# Reading a nanobody interface on a Providencia DUF4180 protein

The target, a DUF4180 domain-containing protein from Providencia, perhaps one domain of it: MNYQIVTINESPTLIFQNLPTQINDLLNLVMDASLTEGIKTIALPVDELAPAFFTLSSGYAGELLQKLTNYAIHTLIIGDIEHVKKQSKPFNDFVLEANKGHSINFINML

The starting nanobody: QVKLEESGGGLVQAGRSLRLSCAASEHFSNILSMGWFRQAPGKERESVAVIRGYADSTSYADSVKGRFTISRDNAKKTLYLQMNSLKPEDTAVYYCAAQSLSNINAESWGQGTQVTVSS

Folding the sequences together gives this model.
Amino acid sequence: MNYQIVTINESPTLIFQNLPTQINDLLNLVMDASLTEGIKTIALPVDELAPAFFTLSSGYAGELLQKLTNYAIHTLIIGDIEHVKKQSKPFNDFVLEANKGHSINFINML
Amino acid sequence: QVKLEESGGGLVQAGRSLRLSCAASEHFSNILSMGWFRQAPGKERESVAVIRGYADSTSYADSVKGRFTISRDNAKKTLYLQMNSLKPEDTAVYYCAAQSLSNINAESWGQGTQVTVSS
């Protein structure tokens, strides 16, 4: 079982778990679930994202999030966001910039 | 916005136990995460124990693992913290906090309850 449907901010949301590490596998998982359920809002637990996501120079985060946005998917990244922001200044800046928009939001979870 | 009210704090001797309660105004099915936090004088507030409802998972600060247990009663809308083998360094104001699925950008905090552990 890779996802549950939960209403967040009055919007049906696919909350994923047991995320695959390879970007194409993750994209396929998300897109298949979104199409099956007719839901365009997803949540990814920050502590399940591949280590490459947090190394911006790897290109992983950029590719993943751009493709999800191109498919009109609103992506929430939930978890201990304060911890991951401290890992690097570039990642902290990335989080702050993403949160100014409406396509990708990092949501600190208690 | 969920309302939270802590109770059960007090003065207790080291080695003894205390149970904190937090009454919530909303059913826990509408809660993304909730838990207990504490702040000792002159220190930053720290996480003690958290339940994350969507994964039915719990996490604990290293300093309390094996001694404290977080739990909840869904029918009573009440969160608990069982604190065993208390130590003077557990002395703090303990806060209940929650994050509602209806507004996940807003954290709700209780007023706090004092726990004082005497040696």
């Amino acid at each position: 079982m890779n996802y549950q449907i939960v209403t967040i901010n009055e919007s049906p949301t696919l909350i994923f778990q047991n995320l695959p590490t390879q970007i194409n596998d993750l994209l396929n998982l998300v897109m298949d679930a979104s199409l099956t359920e007719g839901i365009k809002t997803i949540a990814l637990p920050v502590d399940e994202l591949a280590p490459a996501f947090f190394t911006l120079s790897s290109g992983y985060a950029g590719e993943l999030l751009q493709k999800l946005t191109n498919y009109a998917i609103h992506t929430l990244i939930i978890g201990d966001i304060e911890h991951v922001k401290k890992q690097s200044k570039p990642f902290n800046d990335f989080v702050l910039e993403a949160n100014k928009g409406h396509s990708i939001n990092f949501i600190n979870m208690l | 916005q969920v309302k939270l009210e802590e109770s059960g704090g007090g003065l207790v001797q080291a080695g003894r136990s205390l149970r904190l309660s937090c009454a919530a105004s909303e059913h826990f099915s509408n809660i993304l995460s909730m838990g207990w936090f504490r702040q000792a004088p002159g220190k930053e507030r720290e996480s003690v124990a958290v339940i994350r409802g969507y994964a039915d998972s719990t996490s604990y600060a290293d300093s309390v693992k094996g001694r404290f247990t977080i739990s909840r009663d869904n029918a009573k809308k009440t969160l608990y913290l069982q604190m065993n083998s208390l130590k003077p360094e557990d002395t703090a104001v303990y806060y209940c906090a929650a994050q509602s699925l209806s507004n996940i950008n807003a954290e709700s905090w209780g007023q706090g309850t004092q726990v004082t552990v005497s040696s």

The target site comprises strand residues Gln4, Val6, Thr7, Ile8, Ile15, Gln17, Pro45, Ile78, Ile107 and Asn108, and loop residues Asn9, Met109 and Leu110. Numbering runs sequentially along each chain, not by an antibody scheme.

Every structure and change in binding here is computed, not measured. Each mutant is made from the working design, the best nanobody so far, and compared with it.

## 1. Q99W/E107V

Q: What does Q99W/E107V do in CDR3?

A: Predicted affinity decreases. Binder Gln99 hydrogen-bonds to the target backbone at Asn108 and Leu110, and both original residues rest against Leu110. The mutant cannot be placed confidently. Bulky tryptophan may fail to reproduce glutamine's bonds, though valine could also contribute.

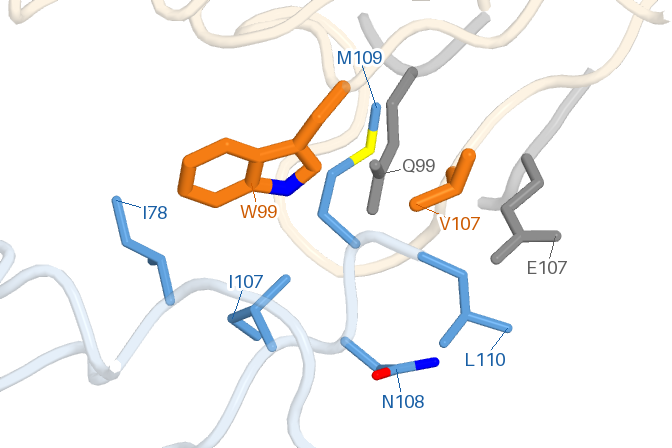
Q99W/E107V near target Asn108, Met109 and Leu110, with old side chains gray, new ones orange and target residues blue. Throughout, dashed lines are the polar contacts of just the one model drawn; some don't hold up in repeat predictions, and the text doesn't count them.

## 2. V50Y/S102P

Q: How does V50Y/S102P, in CDR2 and CDR3, fare?

A: It is predicted to bind worse, with no reliable pose. Binder Val50 only grazes target Leu110, and binder Ser102 grazes target Asn9. Such light contacts explain little, but tyrosine may need too much room, or proline may distort the loop.

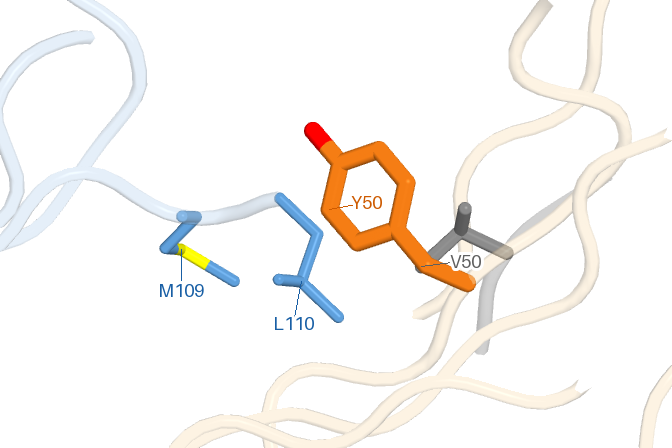
V50Y beside target Met109 and Leu110.

## 3. L32V/L101I

Q: What follows from L32V/L101I, in CDR1 and CDR3?

A: A predicted loss follows, and the pose becomes uncertain. Binder Leu32 lies against target Met109. Binder Leu101 covers target Val6 and Ile8 and makes a backbone-to-backbone hydrogen bond with Asn9. Both replacements remain hydrophobic but branch nearer the backbone, so shape may matter.

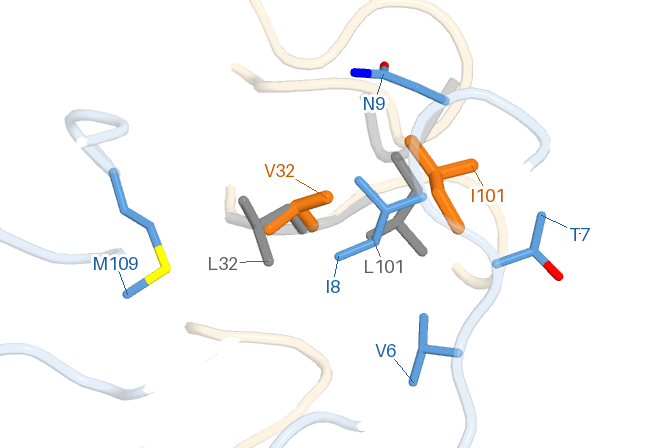
L32V/L101I laid onto the earlier design's pose, near target Val6, Ile8, Asn9 and Met109.

## 4. R52L/Q99T

Q: What is the effect of R52L/Q99T, in CDR2 and CDR3?

A: The predicted effect is negative. Binder Arg52 touches target Met109 and hydrogen-bonds to the Leu110 backbone. No dependable pose emerges for the mutant. Leucine's side chain cannot form that bond, and threonine is probably too short to make those of binder Gln99.

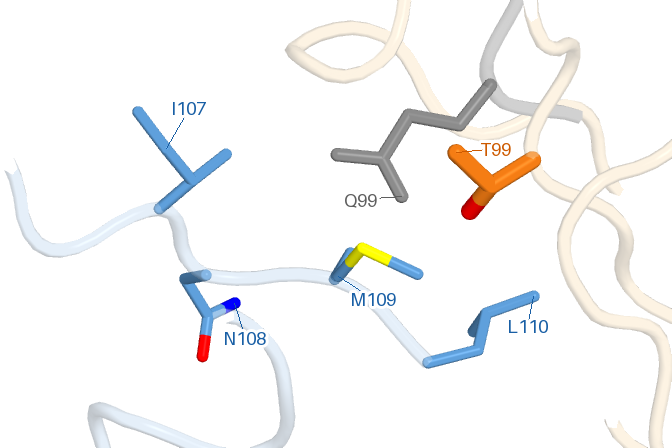
Q99T near target Asn108, Met109 and Leu110.

## 5. L101Y/S102T

Q: What happens with the CDR3 neighbours L101Y/S102T?

A: Predicted affinity increases greatly, making this the working design. Binder Tyr101 retains leucine's contacts with target Val6, Ile8 and Asn9, while binder Thr102 merely brushes target Thr7 and Asn9. Binder Tyr54 also reaches target Pro45. The broad ring at 101 plausibly covers the hydrophobic strand better, although the substitutions are not separated here.

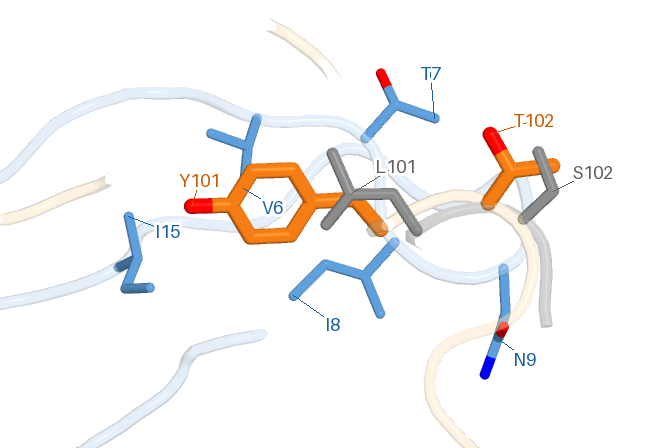
L101Y/S102T beside target Val6, Thr7, Ile8 and Asn9.

## 6. R52Q/A98Y

Q: How does R52Q/A98Y, in CDR2 and CDR3, compare?

A: It is predicted to bind far worse, and its placement is unreliable. Glutamine shortens the binder side chain that meets target Met109 and Leu110. Binder Ala98 sits at the fringe of Leu110, where a tyrosine could crowd the interface. Either might be responsible.

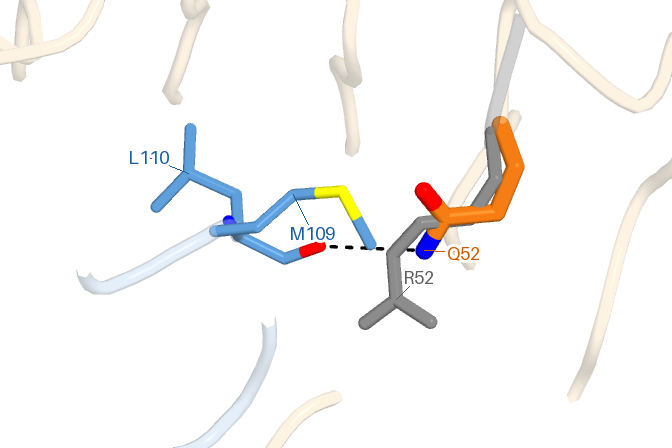
R52Q near target Met109 and Leu110.

## 7. T102G/E107Q

Q: What does T102G/E107Q bring to CDR3?

A: It brings a predicted gain and becomes the working design. Binder Gly102 still skims target Thr7 and Asn9, and binder Gln107 contacts target Leu110 as glutamate did. Binder Ala97 now meets Leu110, while binder Tyr54 leaves target Met109. A neutral amide may suit the leucine's surroundings better than a negative charge, but glycine could contribute too.

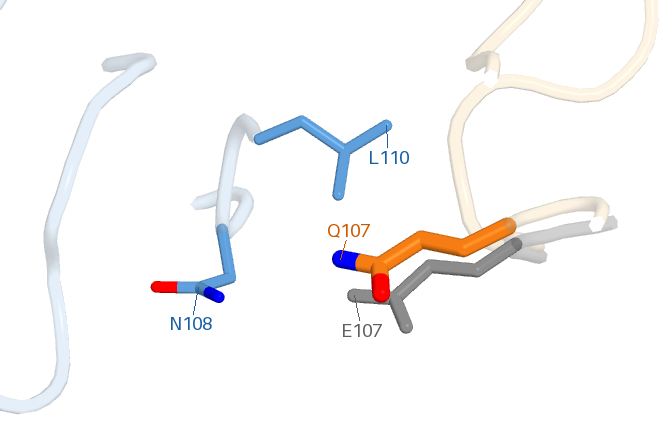
E107Q beside target Asn108 and Leu110.

## 8. S33A/Y54P

Q: What comes of S33A/Y54P, in CDR1 and CDR2?

A: Predicted affinity is essentially unchanged, so the working design stays. Binder Ala33 lacks serine's hydrogen bond to the target Leu110 backbone. Binder Pro54 leans on target Gln4 and Ile15, giving up tyrosine's Pro45 contact and the backbone bond to Gln4. Those interactions may be dispensable, or the substitutions may offset each other.

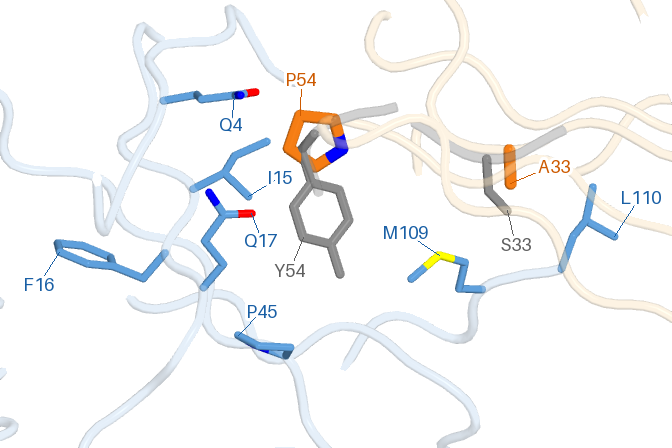
S33A/Y54P near target Gln4, Ile15, Pro45 and Leu110.

## 9. L32Y/N103Q

Q: Where does L32Y/N103Q, in CDR1 and CDR3, lead?

A: It leads to a large predicted loss. Binder Tyr32 adds target Ile78 to leucine's Met109 contact, and position 103 stays marginal to target Asn9. Binder Gln99 and Ile104 gain Met109, and Tyr101 gains target Ile15. However, binder Arg52 leaves Met109, Ala97 leaves Leu110, and Gln99 loses its bond to target Asn108. The larger ring may shift the fit at a cost the new contacts cannot repay.

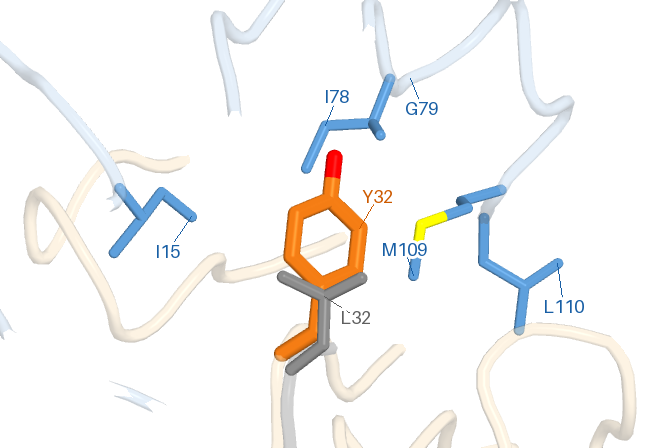
L32Y near target Ile78 and Met109.

## 10. Y101V/N103R

Q: What does Y101V/N103R change in CDR3?

A: Predicted affinity decreases sharply. Binder Val101 keeps the backbone bond with target Asn9 but no longer covers Val6 and Ile8, and binder Arg103 hardly reaches Asn9. Contacts around target Met109 rearrange, and binder Ser33 loses its hydrogen bond. The uncovered hydrophobic patch is a likely cause, suggesting that backbone pairing alone is insufficient.

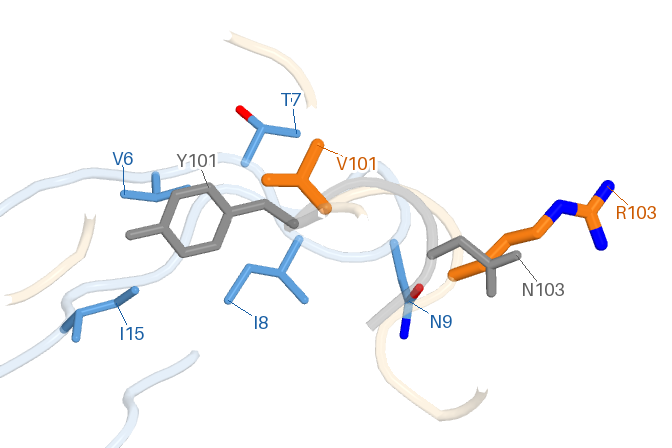
Y101V/N103R beside target Val6, Ile8 and Asn9.

## 11. I104Q/Q107I

Q: How does the CDR3 exchange I104Q/Q107I turn out?

A: The predicted effect is strongly negative, with no trustworthy pose. Binder Ile104 nestles against target Ile8 and Ile107, its backbone bonding to Asn9. A polar amide probably suits those isoleucines poorly. Replacing binder Gln107, next to target Leu110, may add to the loss.

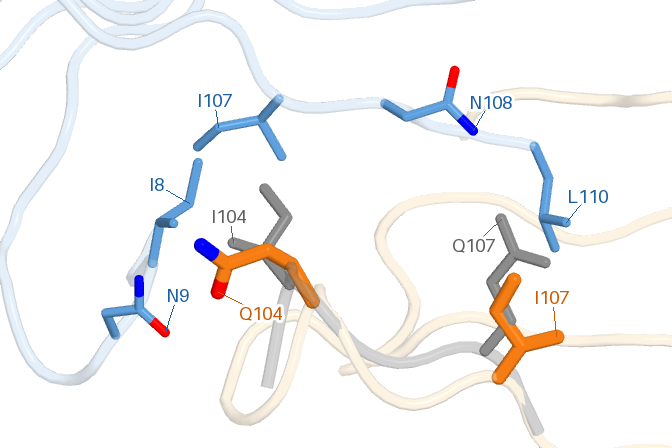
I104Q/Q107I near target Ile8, Asn9, Ile107 and Leu110.

## 12. Y54I/Q99R

Q: What results from Y54I/Q99R, in CDR2 and CDR3?

A: The mutant is predicted to bind much worse and cannot be positioned reliably. Isoleucine removes the binder's ring from target Ile15 and Pro45, though mutant 8 tolerates losing it. That casts more suspicion on arginine, which is longer than binder Gln99 and may not match its bonds to the target backbone.

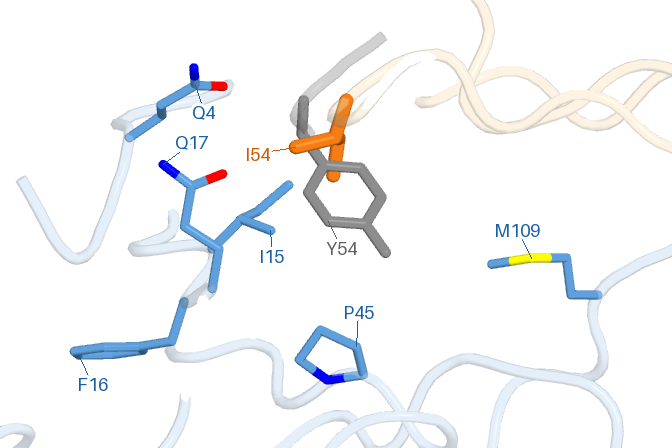
Y54I near target Gln4, Ile15 and Pro45.

## 13. Y54F/Y101L

Q: What about Y54F/Y101L, in CDR2 and CDR3?

A: Predicted affinity decreases steeply. Binder Phe54 contacts target Val6 and Ile15, without the Gln4 bond or Pro45 contact. Binder Leu101 keeps tyrosine's partners, while binder Ser33 and Ala97 lose their hold on target Leu110. Read alongside mutant 5, this suggests that tyrosine matters at 101, though the contacts do not show why.

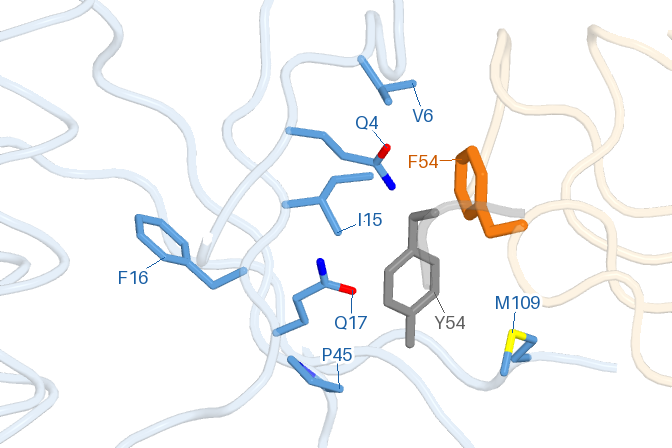
Y54F near target Gln4, Val6, Ile15 and Pro45.

## 14. S33Y/Q99R

Q: How does S33Y/Q99R, in CDR1 and CDR3, perform?

A: The predicted loss is large, and no convincing pose appears. Binder Ser33 and Gln99 both hydrogen-bond to the target Leu110 backbone. Two larger side chains may overfill that space, and serine's bond already looks expendable from mutant 8.

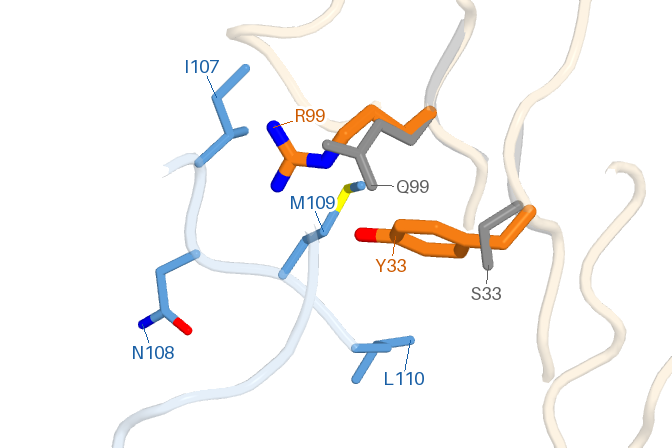
S33Y/Q99R near target Asn108, Met109 and Leu110.

## 15. R52I/G102S

Q: What is the outcome of R52I/G102S, in CDR2 and CDR3?

A: Predicted affinity increases, and this becomes the working design. Binder Ile52 keeps the target Met109 contact but gives up the salt bridge that arginine has by now formed with target Asp47. Binder Ser102 only grazes target Asn9. Binder Ser33 trades its hydrogen bond for contact with Met109, and Tyr54 adds target Gln17 and Ile78. Hydrophobic fit may outweigh the charge pair, which would also point to Q99T as the trouble in mutant 4.

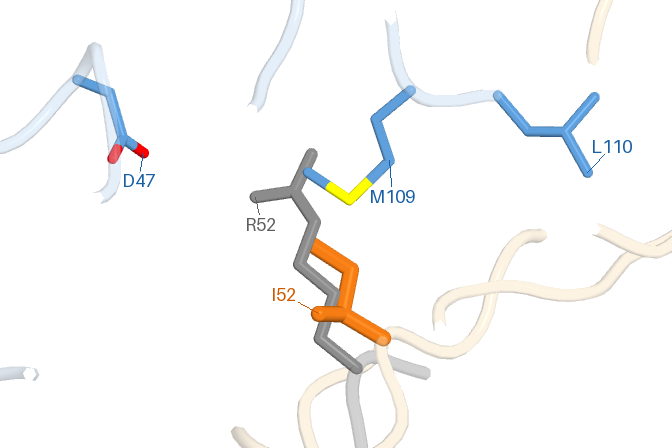
R52I near target Asp47, Met109 and Leu110.

## 16. Y54I/Q99N

Q: What does Y54I/Q99N do, in CDR2 and CDR3?

A: The predicted effect is heavily negative, leaving the pose in doubt. Binder Tyr54 spans target Ile15, Gln17, Pro45 and Ile78, probably more than isoleucine can cover. Asparagine keeps binder Gln99's amide but is shorter, and may not reach the target backbone.

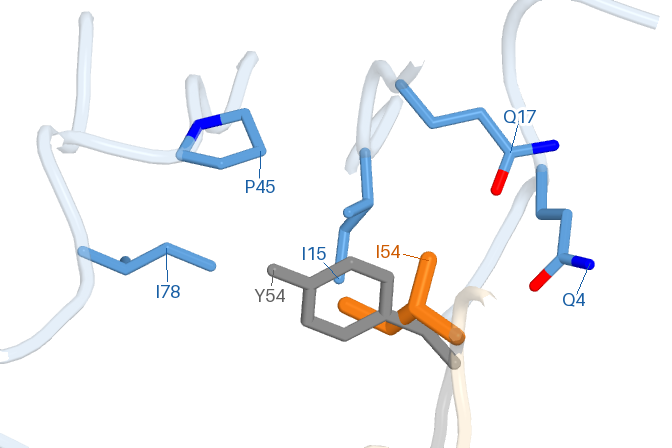
Y54I near target Gln4, Ile15, Gln17, Pro45 and Ile78.

## What this target wants

Mutant 15 is the best overall, with a confidently modelled interface and far better predicted binding than the start. It carries R52I/L101Y/E107Q, with position 102 back at serine.

Its sequence: QVKLEESGGGLVQAGRSLRLSCAASEHFSNILSMGWFRQAPGKERESVAVIIGYADSTSYADSVKGRFTISRDNAKKTLYLQMNSLKPEDTAVYYCAAQSYSNINAQSWGQGTQVTVSS

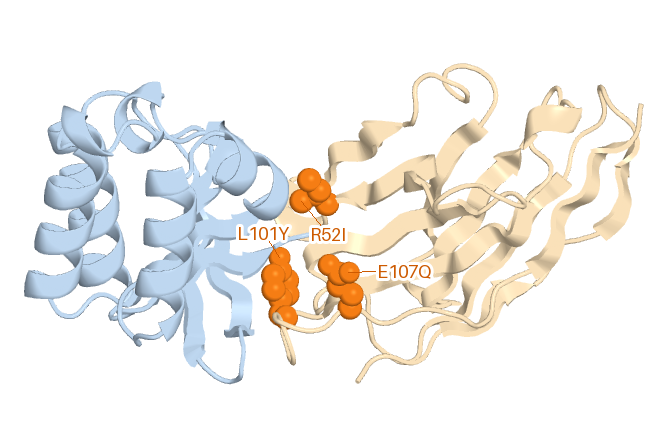
The final complex, with the target pale blue, the binder pale orange and side chains that differ from the start as orange spheres.

Because substitutions come in pairs, each preference is an inference. Along target Val6, Ile8, Ile15 and Ile107, the predictions favor binder Tyr101 and hydrophobic Ile104, with both backbones bonding to target Asn9.

At the target's chain end, they favor binder Gln99 bonding to the Asn108 and Leu110 backbone, as every mutant replacing it is predicted to bind worse. Binder Leu32, Ser33 and Ile52 surround target Met109, while binder Phe37, Ala97 and neutral Gln107 meet Leu110. Binder Tyr54 covers the patch around target Ile15, though proline is tolerated there alongside Ala33, and position 102 accepts serine, threonine or glycine.

The predictions argue against replacing Gln99, shrinking Tyr101, making position 104 polar, or crowding the target's chain end with tyrosine at binder positions 32, 33, 50 or 98.